# Side-chain changes in a minibinder against a cold-shock domain

The surface covered by this binder is the open face of a small β-sheet, where exposed aromatic rings lie within a rim of charged side chains and loops. It belongs to a cold-shock domain (CSD)-containing protein from Gammaproteobacteria. All structures and effects described here are computed, and none comes from a measurement.

Target sequence: MSKETGYINAFNDFKGFGFIRREKGKDVYFSIDDFETEVEFEAVSVGLQVAFLVKKEAKGPKAFCIEFS

Starting binder, 93 residues: SKEAIRRAKEVLRKVIKELEEHPDGDVDRDKLREFYDEIKRIVEESGDPALKKAFDFLKIIREFADGKGSTEPARAAEFVKAMLELLEKVENQ

The two are predicted to dock like this:
């Protein structure tokens, strides 16, 4: 299973979640808790490149195993 | 100010309603534009730092208003609800 790539398009630093934009498809929801390693809120900012896996959820795609790339 | 925050919250609830009523993304773009502009006006008139911070996160709503929304409406609604929750905390301090 290979990771997709994209960039952080939005991040709510109050609740620790946001969206990753990828070349094709809908934006992918993520929580800061979905990174492969523990990440500080301050390390997350709009525009950063990430690699991630995607799973389907009722509300739409969700990222997991996220890493900076 | 508490009055500016209360007004902003009312508009945010309308945004949430529009997103939740259109899960396929067929939103009323003119309504969302009006709501976005109204929030912008409230923020500019009040100068409230909490409102300015909340407004910076509303760019997703602008994308829907411009026909460029690529976020699932239910996820976008969650994002707006989180901002509404932030404003509720500030209002109650």
């Amino acid at each position: 299973m290979s990771k997709e790539t994209g960039y952080i398009n939005a991040f709510n630093d109050f609740k620790g979640f946001g969206f990753i934009r990828r070349e094709k498809g809908k934006d992918v929801y993520f929580s800061i808790d979905d990174f492969e390693t523990e990440v500080e809120f301050e390390a997350v900012s709009v525009g950063l490149q990430v690699a991630f896996l995607v799973k389907k959820e009722a509300k739409g795609p969700k990222a997991f195993c996220i890493e900076f790339s | 100010s508490k009055e500016a925050i209360r007004r902003a919250k009312e508009v945010l609830r309308k945004v949430i309603k529009e997103l939740e009523e259109h899960p396929d993304g067929d939103v009323d773009r003119d309504k969302l534009r009006e709501f976005y502009d109204e929030i912008k006006r409230i923020v500019e008139e009040s100068g409230d730092p909490a409102l300015k911070k909340a407004f910076d996160f509303l760019k997703i709503i602008r994308e829907f208003a411009d026909g460029k929304g690529s976020t699932e409406p239910a996820r976008a609604a969650e994002f707006v609800k989180a901002m509404l929750e932030l404003l509720e905390k500030v209002e109650n301090q």

The binder's fourth helix lies across the target's Phe17 and Phe19 and extends to its Phe14. The third helix runs alongside, and the loop joining the helices meets the target around Arg21 and Asp27. Each mutant is compared with its parent, the best design up to that point.

## S70R

As far as binding the target goes, S70R is predicted to be beneficial. In the binder's loop, Ser70 hydrogen-bonds to target Arg21 and Asp27. Arginine keeps the main-chain pairing with Asp27, lies against Arg21 and reaches the target backbone at Arg22 and Gly25 with hydrogen bonds. The extra contact from a longer side chain appears to outweigh the cost of bringing positive charges together. This mutant becomes the parent.

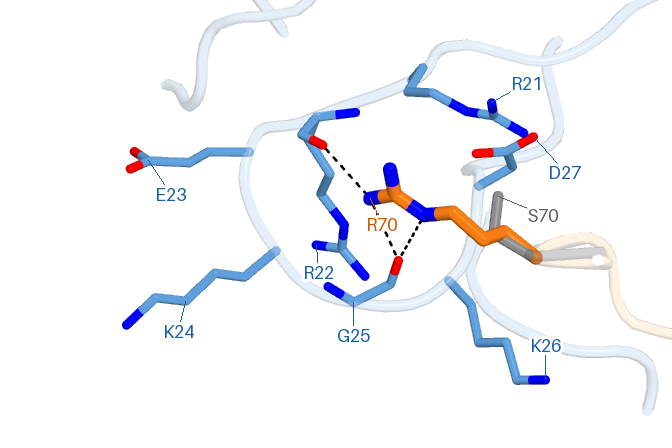
S70R beside target Arg21, Arg22, Gly25 and Asp27, with the old side chain in gray, the new one in orange and target residues in blue. Dashes in these pictures mark polar contacts in a single prediction; the text follows the consensus of the predictions, so the two can differ.

## R75T and F79Y

Together, R75T and F79Y are expected to leave the binder holding the target far less tightly. Both sit on helix 4. Threonine still touches target Phe19 and Tyr29 and bonds to the backbone of target Lys59, but arginine's salt bridge to Glu57 is gone. Tyrosine brings a hydroxyl into a largely nonpolar patch and loses touch with target Phe11. Either change could be responsible, and neither is kept.

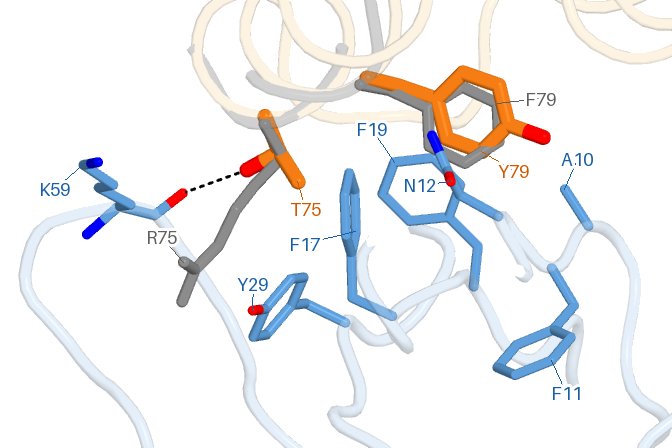
R75T and F79Y with target Phe11, Phe17, Phe19, Tyr29 and Lys59.

## E85L

The predicted effect of E85L on binding is neutral. Glu85, on helix 4, forms a salt bridge with target Lys15, whereas leucine only grazes that lysine and its neighbor Phe14. The ion pair seems to contribute little, as is common where water competes for the charges. The parent keeps Glu85.

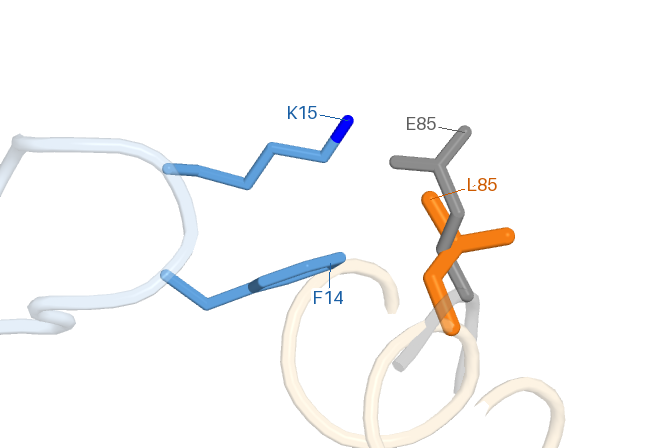
E85L near target Phe14 and Lys15.

## T71E and E85D

For modelled binding, the combination of T71E and E85D is detrimental. Loop residue 71 rests on target Phe19 in both forms, but glutamate also sets a negative charge against target Asp27. Aspartate at 85 preserves the bridge to target Lys15. Repulsion at 71 is the likelier cause, even though binder Arg70 gains a salt bridge to Asp27. The pair is dropped.

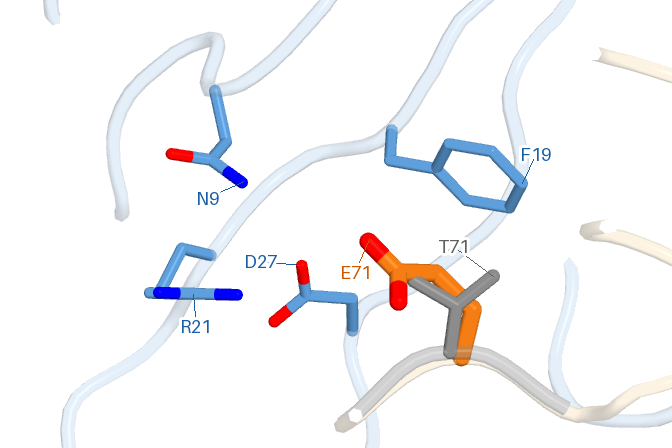
T71E among target Asn9, Phe19, Arg21 and Asp27.

## F57L and R70Y

With F57L and R70Y, the binder is predicted to bind less tightly. On helix 3, Phe57 touches target Phe11 and Asn12, while the smaller leucine reaches only Asn12. Tyrosine at 70 stays against target Arg21 but gives up the hydrogen bonds to Arg22 and Gly25. Elsewhere, binder Ile60 leaves target Phe19, and binder Gly69 gains a backbone hydrogen bond to target Lys26. Poorer coverage of the aromatic face may explain the result, though the changes cannot be separated. The parent stands.

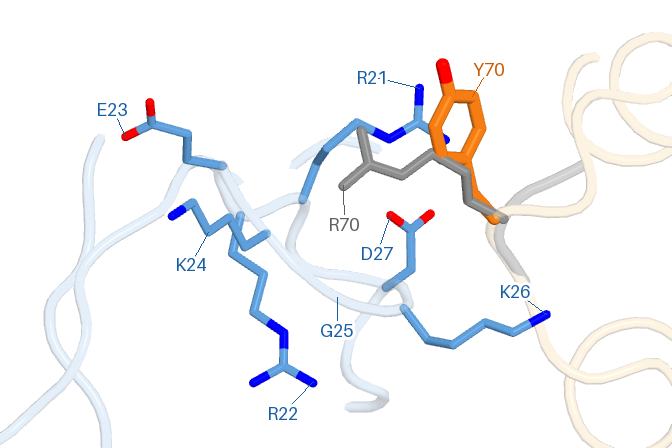
R70Y along the target segment from Arg21 to Asp27.

## A82Y and E85Q

The computed effect of A82Y with E85Q is strongly negative. Ala82 fits where helix 4 passes target Lys15 and Phe17, and tyrosine must lodge a much larger group against the same residues. Glutamine at 85 loses the bridge to Lys15, while binder Glu63 gains a hydrogen bond to target Asn9. Since E85L gave up that bridge harmlessly, crowding at 82 is the more plausible explanation. Neither change is carried forward.

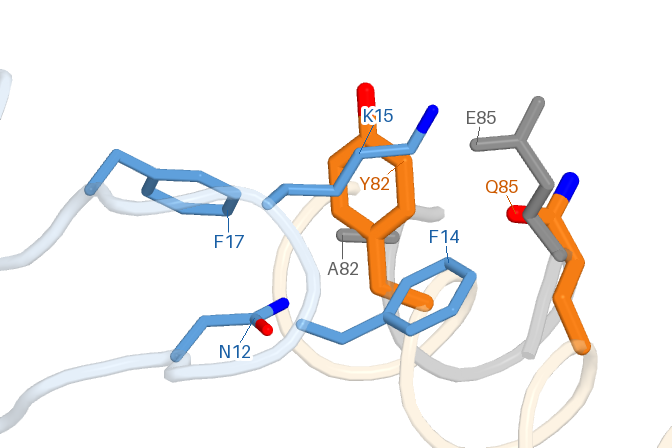
A82Y and E85Q facing target Asn12, Phe14, Lys15 and Phe17.

## K53R

As far as predicted binding goes, K53R is neutral. Lysine and arginine at this helix 3 position each make a salt bridge with target Asp13, which suggests that the shape of the positive group matters little. Lys53 stays.

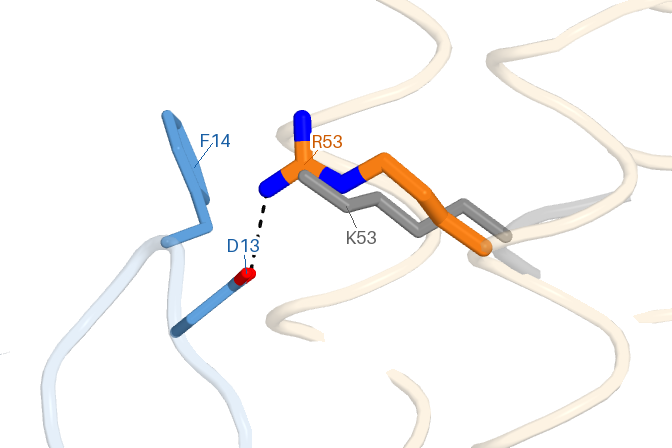
K53R next to target Asp13 and Phe14.

## E72P

E72P probably tightens binding, according to the prediction. In the parent, loop residue Glu72 leans on target Lys26. Proline retains that contact and also meets target Gly60, whose lack of a side chain lets a ring approach closely. Proline restricts its own backbone as well, so it may hold the loop in a shape suited to binding. Pro72 joins the parent.

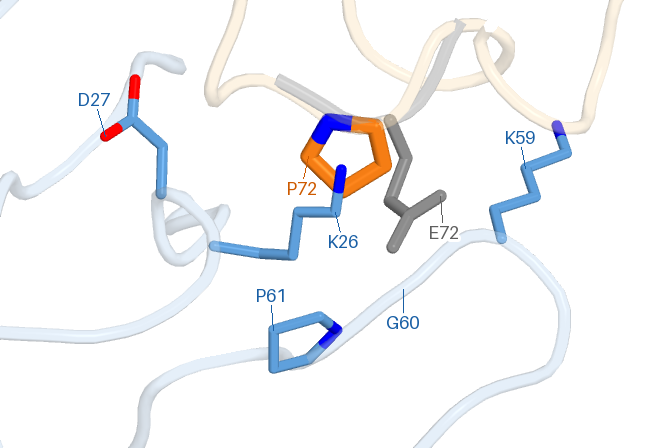
E72P with target Lys26, Asp27, Lys59, Gly60 and Pro61.

## R70L

The effect of R70L on modelled binding is neutral. Leucine cannot make arginine's hydrogen bonds to the target backbone at Arg22 and Gly25, but it still lies against Arg21 and pairs with Asp27 through the main chain. Binder Phe57 also picks up contact with target Phe11. Nonpolar contact with Arg21 may be what serine lacked, or relief from charge repulsion may offset the lost bonds. Arg70 is retained.

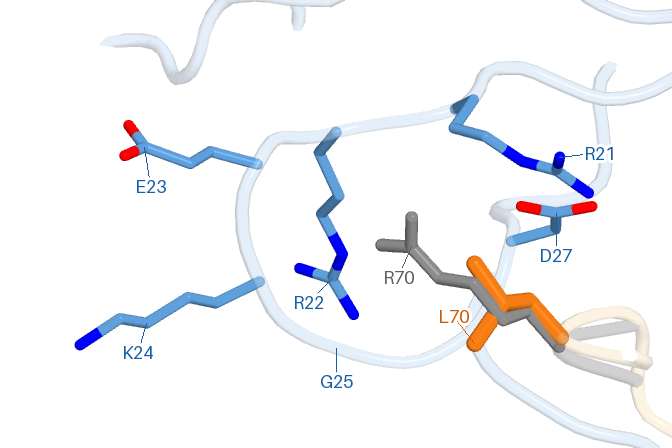
R70L beside target Arg21, Arg22, Gly25 and Asp27.

## R70I and F79H

Where binding is concerned, R70I with F79H is predicted to be detrimental. Isoleucine behaves much like leucine, touching target Arg21 and Asp27 without the bonds to Arg22 and Gly25. The larger difference is at 79: phenylalanine spans target Ala10, Phe11, Asn12, Phe17 and Phe19, whereas the smaller, more polar histidine meets only Phe19. That retreat is the likely cause, although it is not tested alone. Both changes are discarded.

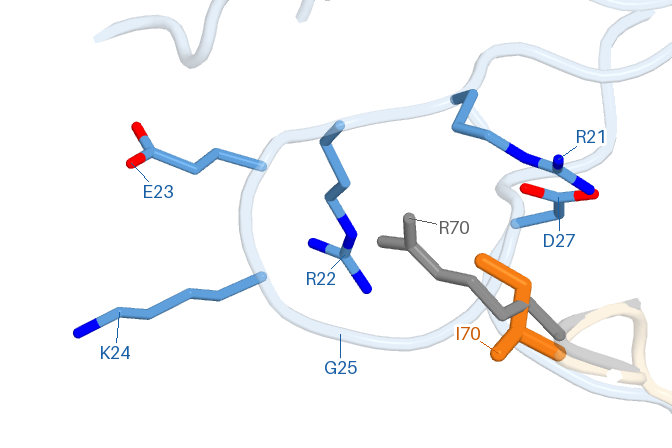
R70I with target Arg21 through Gly25, and Asp27.

## M83I

M83I is expected to leave the binder gripping the target more tightly. Methionine and isoleucine at this helix 4 position both make only glancing contact with target Asn12, so the contacts do not explain the gain. A less flexible side chain might settle the binder's own packing, but that is conjecture. Ile83 is carried forward.

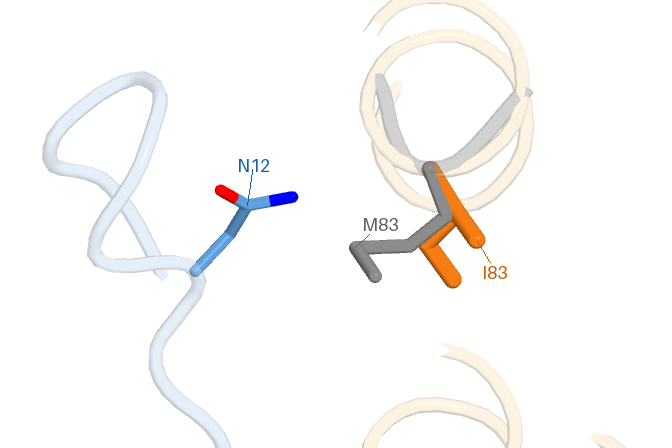
M83I near target Asn12.

## E85D

On its own, E85D has a neutral effect on computed binding. The shorter acid still lies against target Lys15 and pairs with its charge. This strengthens the suspicion that T71E caused the loss when the two were combined, albeit in an earlier parent. Glu85 remains.

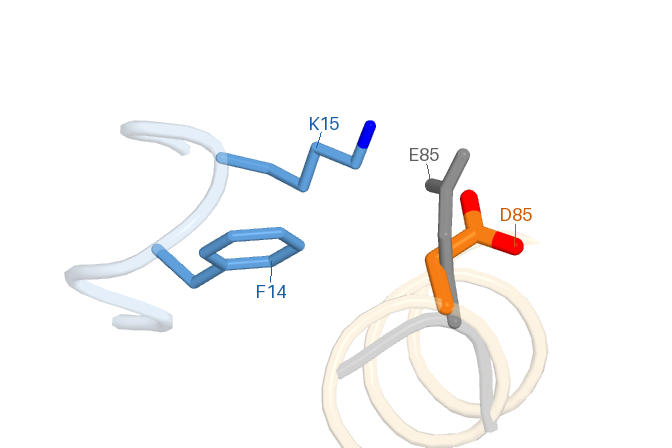
E85D alongside target Phe14 and Lys15.

## K59S

For binding the target, K59S is predicted to be neutral. The binder's Lys59, on helix 3, donates a hydrogen bond to target Asn9, and serine makes no lasting contact in its place. A bond from a flexible lysine may be worth little more than the bonds to water that it replaces. The parent is unchanged.

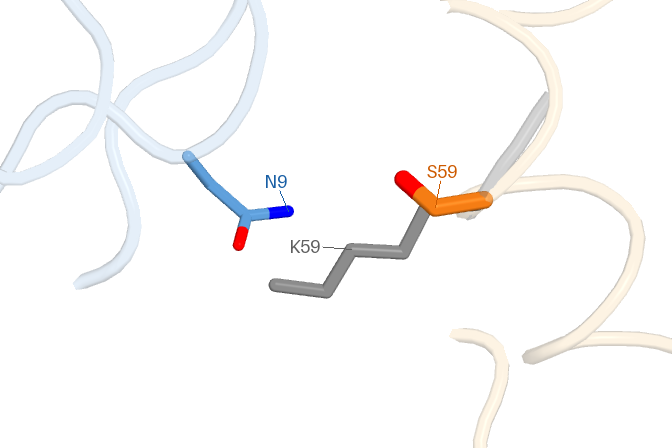
K59S on the binder, opposite target Asn9.

## E63F

In the model, E63F leaves the binder attached less tightly. Glu63, on helix 3, forms a salt bridge with target Arg21 despite lying near target Asp27. Phenylalanine instead rests against target Asn9, which loses its bond to binder Lys59. New hydrogen bonds from binder Lys68 and Arg70 do not make up the difference. Because K59S removed the Asn9 bond without cost, the missing bridge to Arg21 is the better explanation. Glu63 is kept.

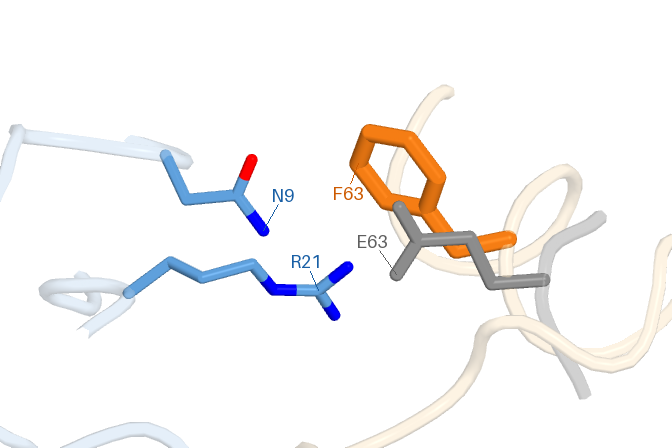
E63F with target Asn9 and Arg21.

## K89V

The expected effect of K89V on binding is neutral. Near the end of helix 4, the long side chain of Lys89 lies against target Phe14, which valine scarcely reaches. This peripheral contact seems dispensable, perhaps because binder Leu86 also covers the ring. The change is not adopted.

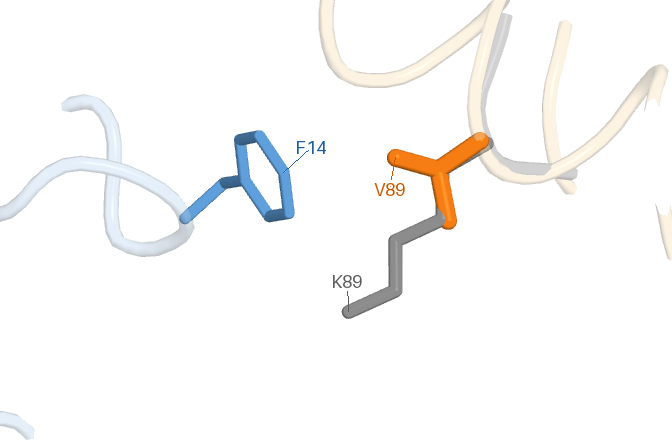
K89V near target Phe14.

## F57Q and E78D

As far as modelled binding goes, F57Q with E78D is beneficial. Glutamine replaces a ring that merely touches target Asn12 with an amide that hydrogen-bonds to it. On helix 4, aspartate keeps the salt bridge to target Lys59 while giving up glutamate's packing against it. A polar partner for Asn12 is a reasonable explanation, but neither change is isolated, so the credit belongs to the pair. Both enter the parent.

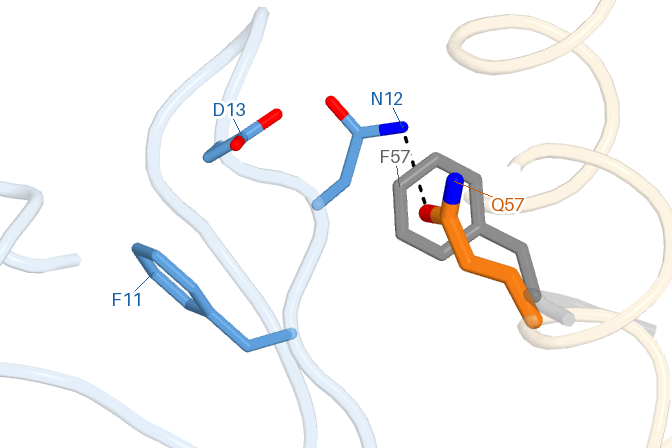
F57Q beside target Phe11, Asn12 and Asp13.

## R70K

R70K is predicted to leave the binder holding the target about as tightly as before. Lysine preserves the contact with target Arg21 and the main-chain bond to Asp27, but not the bonds to Arg22 and Gly25. Here those bonds go while the positive charge stays, which points to packing against Arg21 as the useful feature shared with arginine and leucine. The parent keeps Arg70.

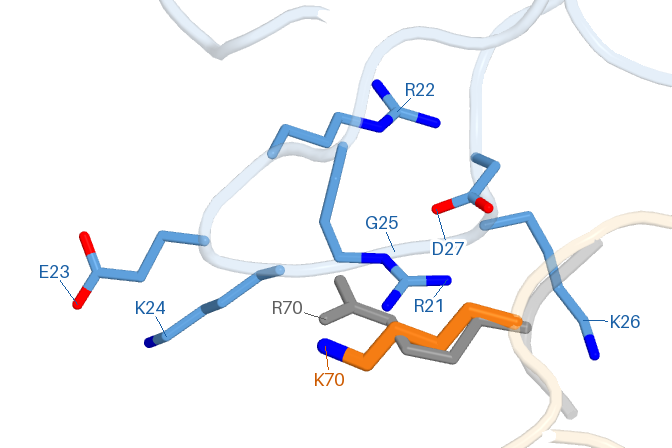
R70K along target residues Arg21 to Asp27.

## F79W

The computed effect of F79W on binding is negative. Tryptophan touches the same target residues as phenylalanine, but helix 3 suffers: binder Lys53 loses target Asp13, binder Gln57 loses target Asn12, and binder Ile60 loses target Phe19. The larger ring may fit only by wedging the neighboring helix away from the target. Phe79 stays.

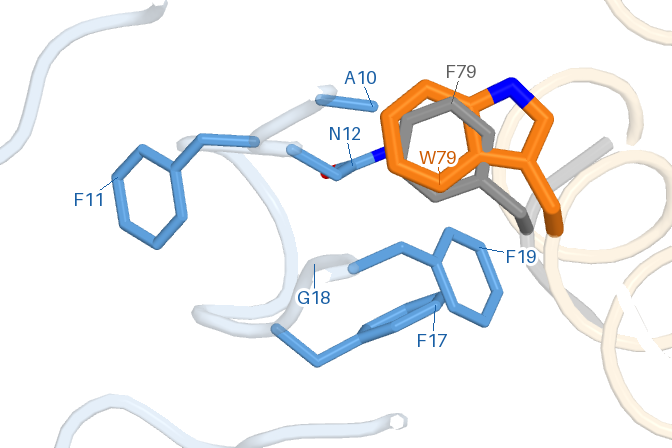
F79W over target Ala10, Phe11, Asn12, Phe17 and Phe19.

## D56N and R75W

In terms of predicted binding, D56N with R75W is neutral. Binder position 56 makes no persistent target contact in either form. Tryptophan at 75 gives up arginine's salt bridge to target Glu57 and its hydrogen bond to the Gly60 backbone, but covers target Phe19, Tyr29, Lys59 and Gly60. Broad aromatic contact may repay the lost polar bonds, although an offsetting effect of D56N cannot be excluded. The parent is retained.

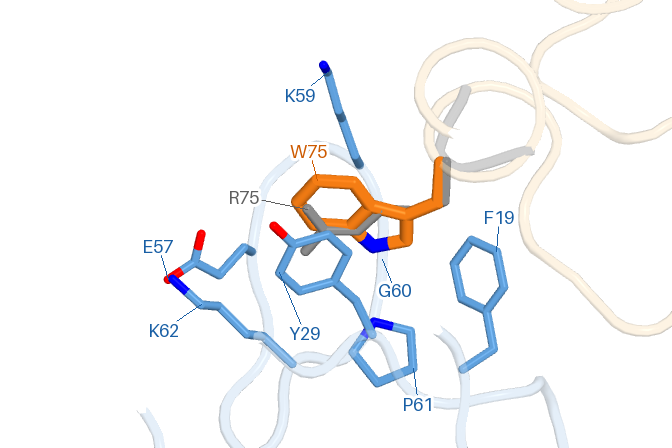
R75W among target Phe19, Tyr29, Glu57, Lys59 and Gly60.

## S70R, E72P, M83I, F57Q and E78D together

The best design of the series carries these five changes. It is predicted to bind far better than the starting design, and its interface is modelled with confidence.

Final binder: SKEAIRRAKEVLRKVIKELEEHPDGDVDRDKLREFYDEIKRIVEESGDPALKKAFDQLKIIREFADGKGRTPPARAADFVKAILELLEKVENQ

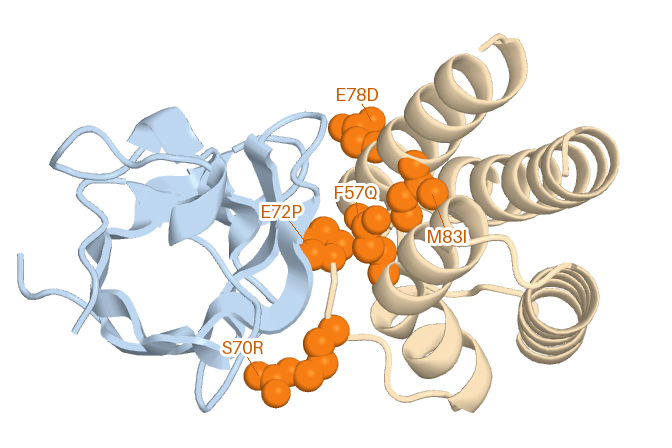
The whole final complex, with the target in pale blue, the binder in pale orange and side chains that differ from the start as orange spheres.

## What this target wants from a binder

At the center, the predictions favor a closely fitted cover for the target's aromatic face. Phenylalanine suits binder position 79: tryptophan does worse, as do the double mutants containing tyrosine or histidine. Position 75 appears to need a large side chain, arginine or tryptophan, across target Phe19 and Tyr29. Position 82 seems best left small beside target Phe17, and isoleucine is preferred to methionine at 83.

In the binder's loop, the predictions favor proline at 72 and a residue at 70 that can lie against target Arg21 while its backbone pairs with Asp27. Arginine, lysine and leucine all serve. Around the rim, the favored residues are glutamate at 63 opposite target Arg21 and, as a pair, Gln57 and Asp78 opposite target Asn12 and Lys59. Binder positions 59, 85 and 89 tolerate the single substitutions tried, and 53 accepts lysine or arginine.

The changes to avoid, on these predictions, are extra bulk at 79, an aromatic ring in place of the acid at 63 and, with less certainty, a large residue at 82 or a negative charge at 71 beside target Asp27.